The target is a YdhG-like domain-containing protein from Microbacterium.

Target sequence: MGTIDDYLTDLDAADRAVIDRVYAIATEEVPDAEQGKGYGMPALVLAGKPLLSVMRAKKHIGVYPFSPEAVAAVAGLLDGHPDISVDKGTIRFQPEHPLPEDAVRALVRARVAQIDAA

Starting minibinder sequence: SAQELKRSIQRAKRMVKYRIGVNVQEMYTFIAFAKDMIPLFNDKEQKDLRKELSELEALFKAYKQ

Predicted structure:
């Protein structure tokens, strides 16, 4: 049982569904990523580096790709989507308006490129 | 839990203070994460966590210069 699987077990059904979807898309994009921890957060880990954490905050779902640069790279794909906001190191969304699949894939690809260049 | 977050912040402070394994992009994201999580906890816990996070932010600002 993985760190993300354990985290998901404690969530209500609506949050679990939308967070699980983001991780499923990310795992399809990066099959070599494994469940682990980054900075104490349940996260996908690639090559020993944190790739992505998605967690329920008080007022939103937070997406934490460990890279403000990766967030910046995909910000344009999120323009015009209701209730999605972008900050320096995070993307915030609501379960009622999930992230577009293409945005999730692009975010993860950007972080992978950063991990590979390191 | 609030105690787990506090331990994560304290660990990050040690990383920055002693210059061990610090990645600037990752630290920005962790700080943003911690700010998002703090409101989940009660008033006493939030006060304690905000103090710890403020100390991390100060160390990180000095580290980046």
């Amino acid at each position: 049982m993985g760190t993300i699987d354990d985290y998901l077990t404690d969530l209500d059904a609506a949050d679990r569904a939308v967070i699980d979807r983001v991780y499923a898309i990310a795992t399809e994009e990066v099959p070599d990523a494994e469940q682990g921890k980054g900075y104490g957060m349940p996260a996908l880990v690639l090559a020993g580096k944190p790739l992505l954490s998605v967690m329920r905050a008080k007022k939103h779902i937070g997406v934490y790709p460990f890279s403000p640069e990766a967030v910046a790279a995909v910000a344009g794909l999120l323009d015009g989507h209701p209730d999605i906001s972008v900050d320096k190191g995070t993307i915030r969304f609501q379960p009622e308006h999930p992230l577009p699949e293409d945005a999730v894939r692009a975010l993860v690809r950007a972080r992978v490129a950063q991990i590979d260049a390191a | 839990s609030a105690q787990e977050l506090k331990r994560s912040i304290q660990r990050a402070k040690r990383m920055v203070k002693y210059r061990i394994g610090v990645n600037v992009q990752e630290m920005y994201t962790f700080i943003a994460f911690a700010k998002d999580m703090i409101p989940l906890f009660n008033d006493k816990e939030q006060k304690d966590l905000r103090k710890e996070l403020s100390e991390l932010e100060a160390l990180f600002k000095a580290y980046k210069q």

Every structure and effect on binding described here was computed rather than measured, reflecting how a structure prediction model judged the interface.

## Variant 1: two arginines

As far as predicted binding went, p.Gln25Arg/p.Phe33Arg was highly detrimental compared with its parent, the starting design. Binder Gln25 had hydrogen-bonded to target Ser67 and the backbone of Glu69. Arginine traded those bonds for a salt bridge to Glu69 and came close to the target's Arg111, which may have repelled it. Binder Arg33 found new hydrogen bonds, but put a charge against the target's largely nonpolar Met41, Met55 and Tyr64.

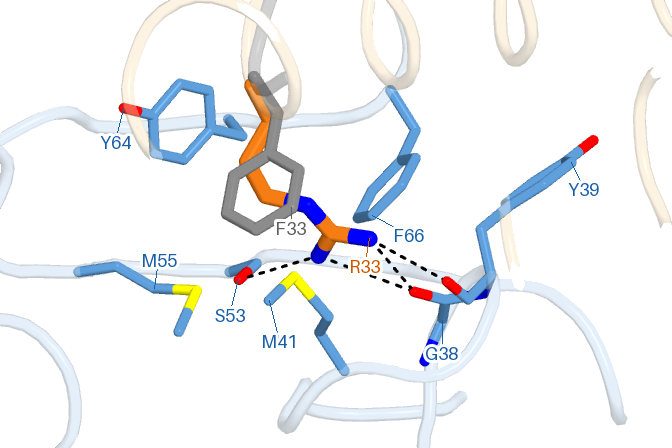
The p.Phe33Arg change, with the old side chain in gray, the new one in orange and target residues, including Met41, Met55 and Tyr64, in blue. In every panel, a dashed line is a polar contact in that particular model; the discussion ignores those that don't recur across predictions.

## Variant 2: branched side chains

Scoring p.Thr29Ile/p.Ile31Leu suggested much poorer binding. Thr29, on the binder's second helix, had hydrogen-bonded to the backbone of target Ser67. Isoleucine touched more of the surrounding surface but had no hydroxyl to keep that bond, a plausible cause of the drop. Binder position 31 made no lasting contact with either side chain.

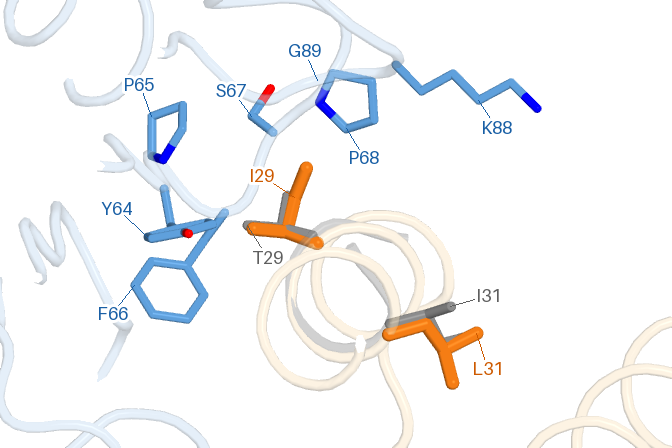
The p.Thr29Ile/p.Ile31Leu changes, with target Tyr64, Phe66, Ser67 and Gly89.

## Variant 3: positions 30, 33 and 40

Compared with the parent, p.Phe30Tyr/p.Phe33Asp/p.Leu40Phe produced far looser predicted binding. The binder could not be placed reliably, so its new contacts are unknown. One suspect is binder Asp33, a short, charged side chain where a ring had rested against target Met41, Met55 and Tyr64.

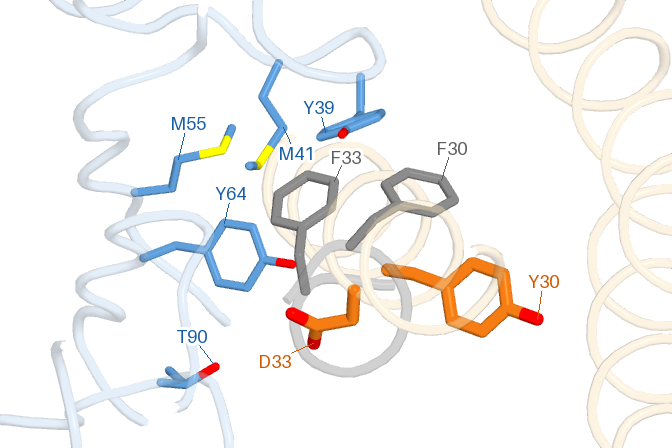
The p.Phe30Tyr/p.Phe33Asp changes, with target Tyr39, Met41, Met55 and Tyr64.

## Variant 4: lysine and valine

Model output for p.Met15Lys/p.Phe33Val showed essentially unaltered binding, and the parent stayed. Position 15, on the binder's first helix, lost its contact with target Tyr39. The smaller binder Val33 still reached target Met41 and Tyr64, while binder Met37 took over the contact with target Met55. In this setting, a nonpolar side chain at 33 seemed sufficient without a ring.

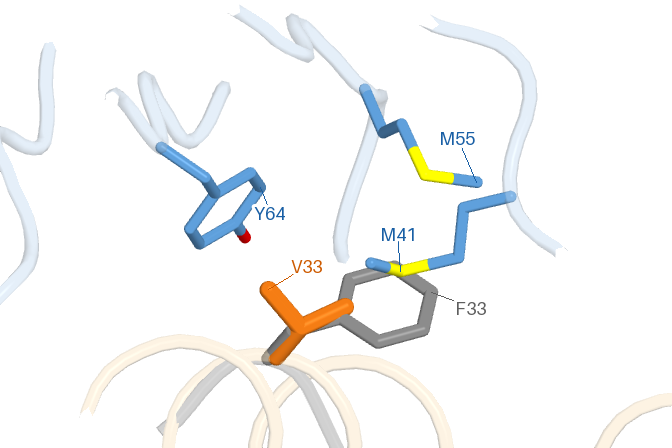
The p.Phe33Val change, with target Met41, Met55 and Tyr64.

## Variant 5: positions 27, 33 and 40

With p.Met27Lys/p.Phe33Tyr/p.Leu40Ala in place, predicted binding fell sharply. Binder Lys27 added a hydrogen bond to target Tyr39, and binder Tyr33 kept phenylalanine's neighbours. However, binder Ala40 only grazed target Lys58, and binder Pro39 lost hold of it too. The thinner packing or the new charge may have been responsible, but their effects could not be separated.

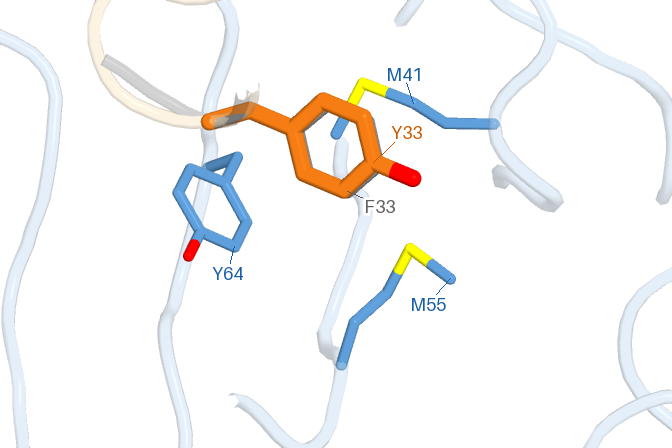
The p.Phe33Tyr change, with target Met41, Met55 and Tyr64.

## Variant 6: lysine and phenylalanine

Next came p.Gln25Lys/p.Leu40Phe, predicted to be a much looser binder than the parent. Binder Phe40 spread across target Arg56, Ala57 and Lys58. Binder Lys25 stayed beside target Pro68 and Glu69 but lost glutamine's hydrogen bonds. An amide can both donate and accept such bonds, whereas lysine only donates, which may matter here.

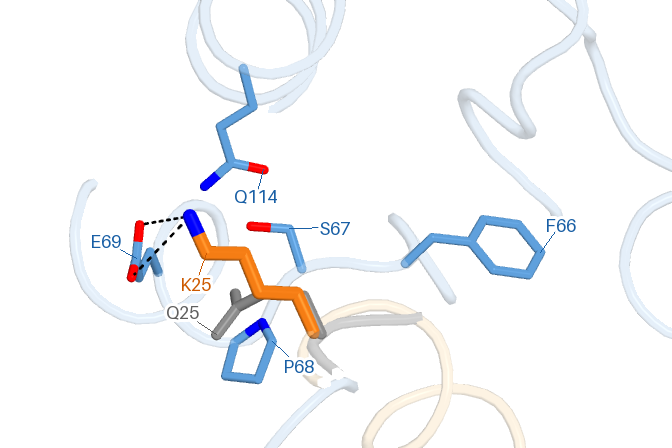
The p.Gln25Lys change, with target Ser67, Pro68 and Glu69.

## Variant 7: serine and tryptophan

For modelled binding, p.Glu26Ser/p.Met27Trp was strongly detrimental. Binder Glu26 had lain against target Tyr39, Pro50 and Phe66 and formed a salt bridge with Arg111. Serine kept a hydrogen bond to Tyr39 and added one to the Phe66 backbone, but gave up the salt bridge and some packing, probably a poor trade. Binder Trp27, like methionine before it, contacted only target Tyr39.

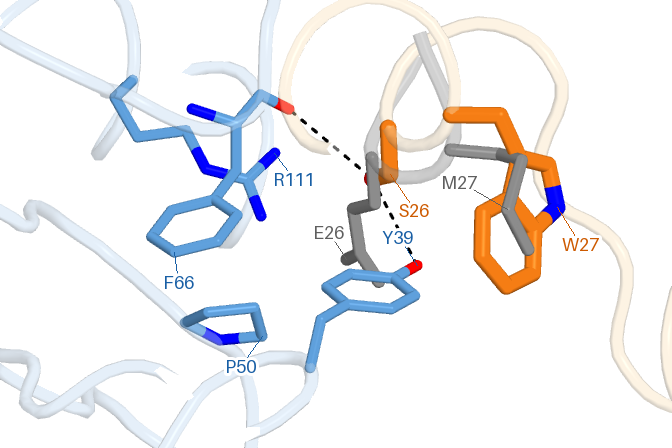
The p.Glu26Ser/p.Met27Trp changes, with target Tyr39, Pro50, Phe66 and Arg111.

## Variant 8: positions 30 and 32

Scoring p.Phe30Met/p.Ala32Tyr pointed to poorer binding. Binder Met30 preserved the contact with target Tyr39, and binder Tyr32 reached target Asp87, Lys88 and Gly89, where alanine had had no consistent partner. The contacts alone did not explain the decline.

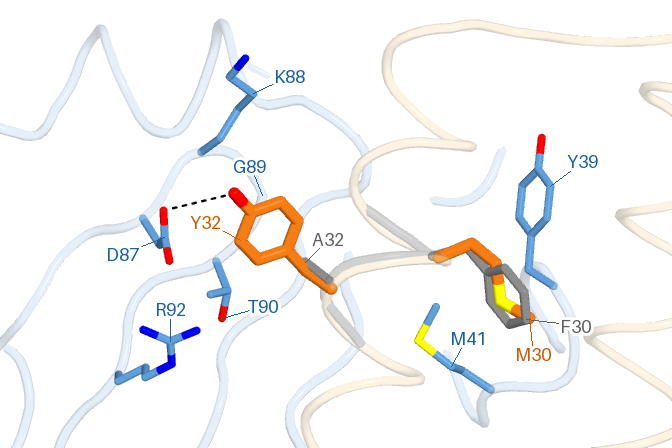
The p.Phe30Met/p.Ala32Tyr changes, with target Tyr39, Asp87, Lys88 and Gly89.

## Variant 9: positions 25, 26 and 37

Set against the parent, p.Gln25Met/p.Glu26Asp/p.Met37Asn gave far looser computed binding, with no dependable bound arrangement to inspect. In the binder, Met25 lacked the amide that had bonded to the target, Asp26 offered less reach toward target Arg111, and Asn37 put a polar group where methionine had met target Ala57. Any of these could have contributed.

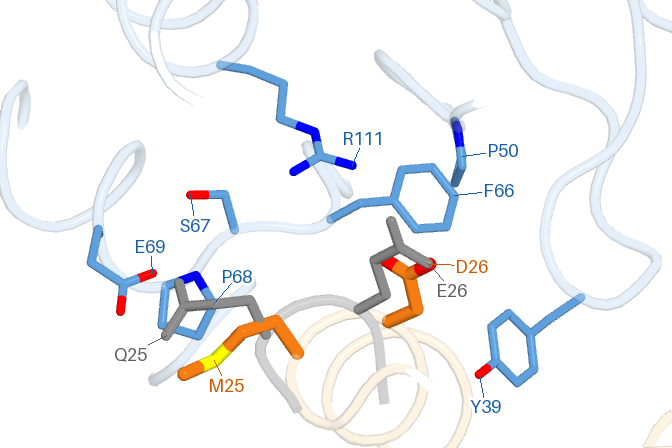
The p.Gln25Met/p.Glu26Asp changes, with target Tyr39, Ser67, Glu69 and Arg111.

## Variant 10: positions 36 and 39

For p.Asp36Leu/p.Pro39Phe, the model reported severely impaired binding and left the binder's placement uncertain. Binder Asp36 had hydrogen-bonded to target His60 and Tyr64 and paired with the charge of Arg92, none of which leucine can do. That loss is a likely explanation, although replacing binder Pro39 beside target Lys58 may also have altered the local shape.

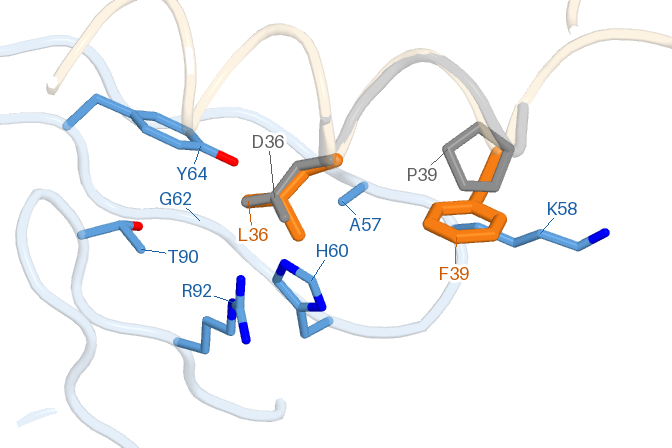
The p.Asp36Leu/p.Pro39Phe variant laid onto the parent's pose, with target Lys58, His60, Tyr64 and Arg92.

## Variant 11: asparagine and tyrosine

With p.Ser8Asn/p.Phe33Tyr in place, predicted binding rose, and this variant replaced the starting design as parent. Binder position 8 only brushed target Tyr39 and Gly40 before and after, and binder Tyr33 kept the contacts with target Met41, Met55 and Tyr64. No new interaction accounted for the gain. It did suggest that Tyr33 alone had not caused the drop in variant 5.

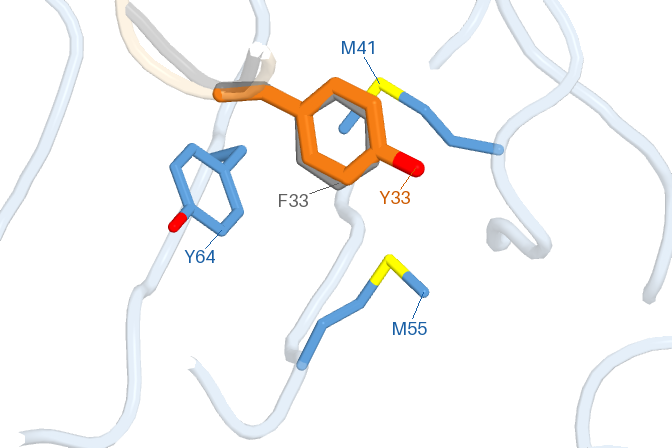
The p.Phe33Tyr change beside target Met41, Met55 and Tyr64.

## Variant 12: valine and leucine

The next candidate, p.Met15Val/p.Glu26Leu, was modelled as a far looser binder than its parent. Binder Leu26 retained the packing against target Tyr39, Pro50 and Phe66, but neither the Tyr39 hydrogen bond nor the Arg111 salt bridge. Binder Val15 also lost touch with target Tyr39. Since that loss had been tolerated in variant 4, the missing carboxylate was the likelier cause.

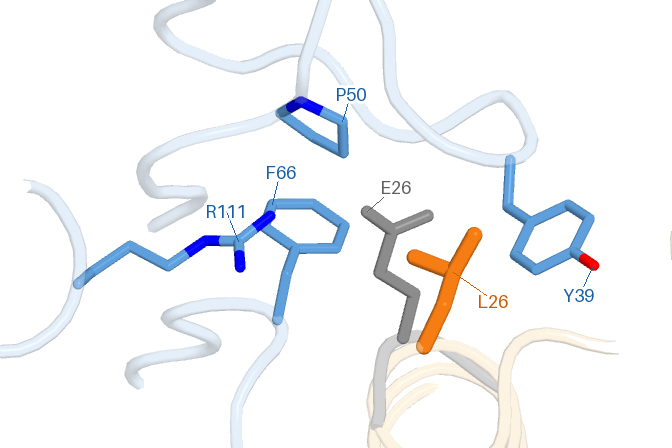
The p.Glu26Leu change, with target Tyr39, Pro50, Phe66 and Arg111.

## Variant 13: aromatic side chains

In terms of expected binding, p.Glu26Tyr/p.Tyr33Phe was very detrimental. Binder Tyr26 replaced the salt bridge to target Arg111 with a hydrogen bond and no longer bonded to target Tyr39. Binder position 33 returned to phenylalanine with the same neighbours. The reversal may have cost something, but a neutral hydroxyl also appeared a weak substitute for glutamate's charge.

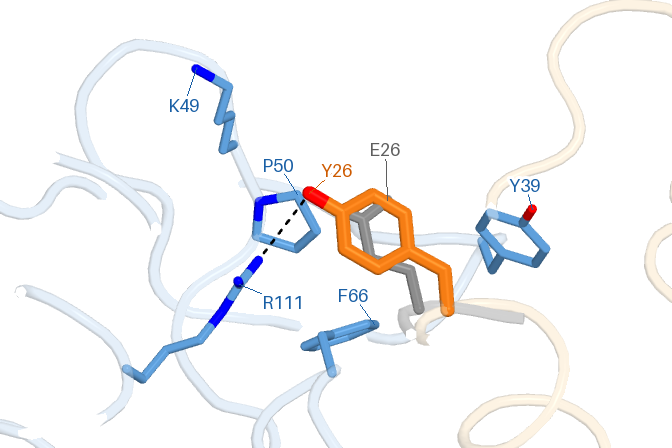
The p.Glu26Tyr change, with target Tyr39, Pro50, Phe66 and Arg111.

## Variant 14: positions 11, 25 and 40

Scoring p.Arg11Lys/p.Gln25Tyr/p.Leu40Lys suggested much weaker binding. Binder position 11 was peripheral throughout, and binder Lys40 gained a hydrogen bond to the backbone of target Arg56. Binder Tyr25 bonded to the side chain of target Glu69 but lost the links to its backbone and to Ser67. As in variants 1 and 6, glutamine's particular bonds seemed hard to replace.

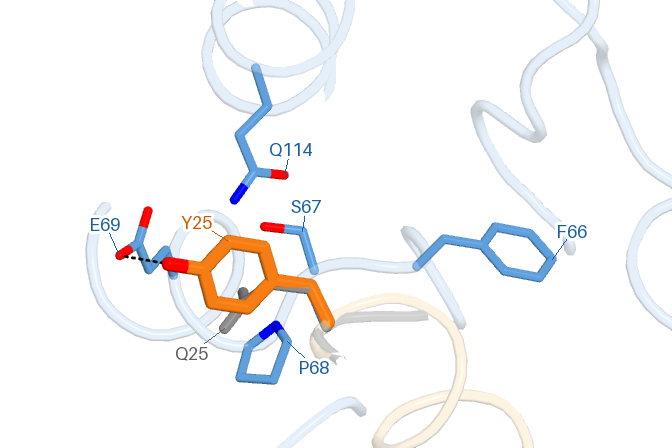
The p.Gln25Tyr change, with target Ser67, Pro68, Glu69 and Gln114.

## Variant 15: positions 26, 28 and 29

Relative to the parent, p.Glu26Pro/p.Tyr28Ala/p.Thr29Val produced looser predicted binding. Each change removed polar contacts: binder Pro26 with target Tyr39 and Arg111, binder Ala28 with target Lys88, and binder Val29 with the backbone of target Ser67. New hydrogen bonds from binder Gln25 to target Glu69 and Gln114 may have softened the loss.

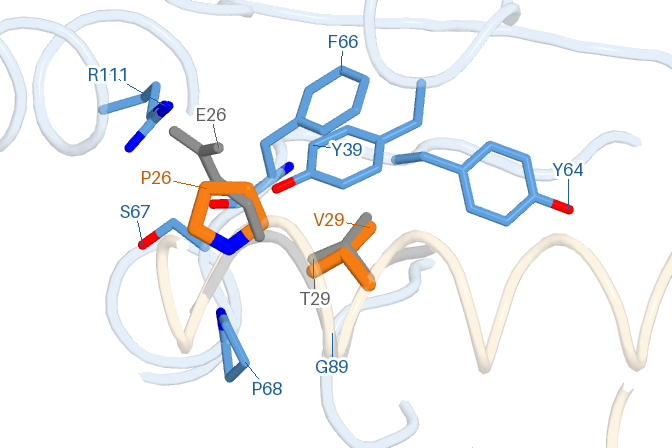
The p.Glu26Pro/p.Thr29Val changes, with target Tyr39, Phe66, Ser67 and Arg111.

## Variant 16: arginine and serine

Model output for p.Glu4Arg/p.Thr29Ser indicated improved binding, and both changes were carried forward. Binder Ser29 kept threonine's hydrogen bond to the backbone of target Ser67 and added others to the backbones of Phe66 and Gly89. Shedding a methyl group may have let the hydroxyl settle closer to these loops. Binder Arg4 had no stable contact, making serine the likelier contributor, though it was not tested alone.

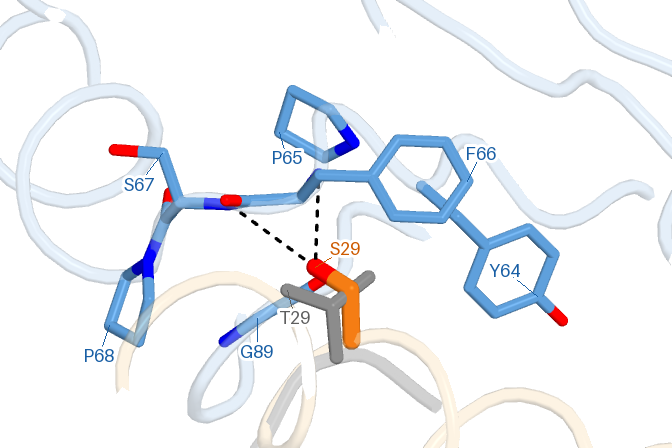
The p.Thr29Ser change, with target Phe66, Ser67 and Gly89.

## Variant 17: positions 28, 60 and 64

With p.Tyr28Glu/p.Phe60Leu/p.Lys64Gln in place, computed binding rose, and this variant became the parent. Binder Glu28 rested against target Pro68 and Lys88 as tyrosine had, and added a salt bridge to Lys88. That pairing could explain the gain. Leu60 and Gln64, on the binder's third helix, made no persistent target contact, though indirect effects remain possible.

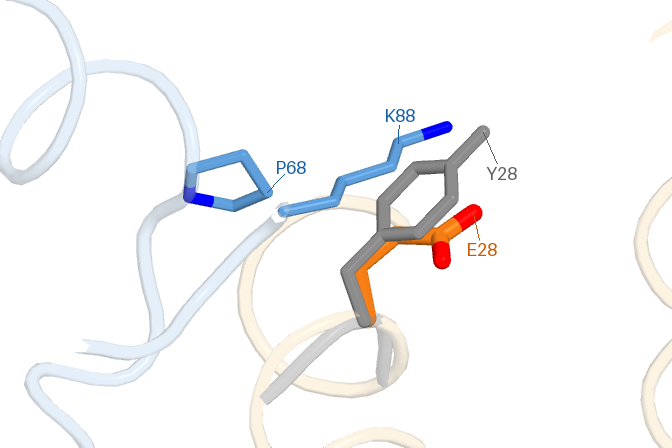
The p.Tyr28Glu change, with target Pro68 and Lys88.

## Variant 18: positions 26, 29 and 33

When p.Glu26Met/p.Ser29Gln/p.Tyr33Val was evaluated, the prediction was a much looser binder than the parent. Binder Met26 kept glutamate's packing without its polar bonds, and the longer binder Gln29 held only the backbone bond to target Gly89. Binder Val33 no longer reached target Met55, and binder Gln25 lost its previous hydrogen bonds while gaining one to target Glu69. The disrupted polar network probably drove the decline.

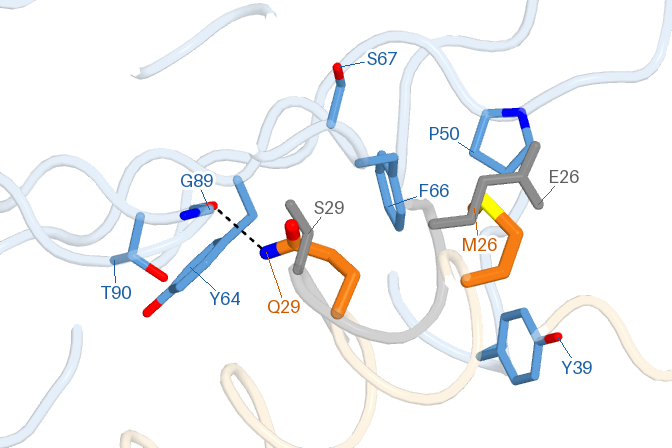
The p.Glu26Met/p.Ser29Gln changes, with target Tyr39, Phe66, Ser67 and Gly89.

## The resulting design

The best design was variant 17, carrying p.Glu4Arg/p.Ser8Asn/p.Tyr28Glu/p.Thr29Ser/p.Phe33Tyr/p.Phe60Leu/p.Lys64Gln. It was predicted to bind far better than the starting design, with a confidently modelled interface.

Final sequence: SAQRLKRNIQRAKRMVKYRIGVNVQEMESFIAYAKDMIPLFNDKEQKDLRKELSELEALLKAYQQ

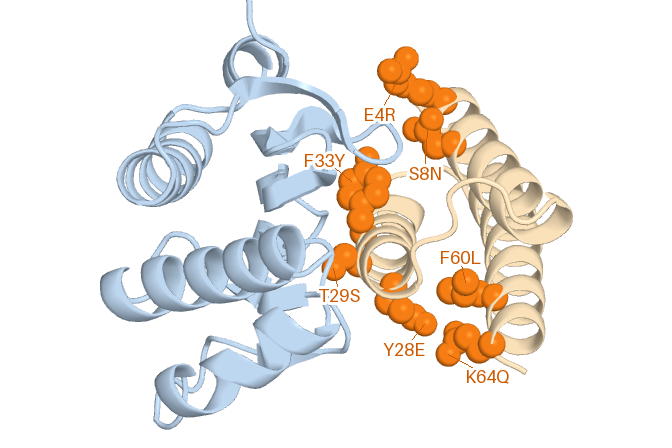
The whole final complex, with the target in pale blue, the binder in pale orange and side chains that differ from the start as orange spheres.

## What this target wants

The predictions favored a binder whose second helix carries the interface through well-matched polar groups. Glutamate at binder position 26 paired with target Arg111, aspartate at 36 with target Arg92, and glutamate at 28 with target Lys88. Glutamine at binder position 25 bonded to target Ser67, Gln114 and the Glu69 backbone, while a small serine at 29 reached the backbone of the target's loops.

Around these, the predictions favored nonpolar or aromatic packing: binder Met27 and Phe30 against target Tyr39, binder Tyr33 against target Met41, Met55 and Tyr64, and binder Met37, Pro39 and Leu40 along target Ala57 and Lys58.

They disfavored variants that replaced binder Gln25, Glu26 or Asp36, removed the hydroxyl at 29, or put a charge at 33. Because changes always came in groups, these preferences are inferences, but extra bulk at the expense of an existing hydrogen bond or salt bridge repeatedly went with weaker predicted binding.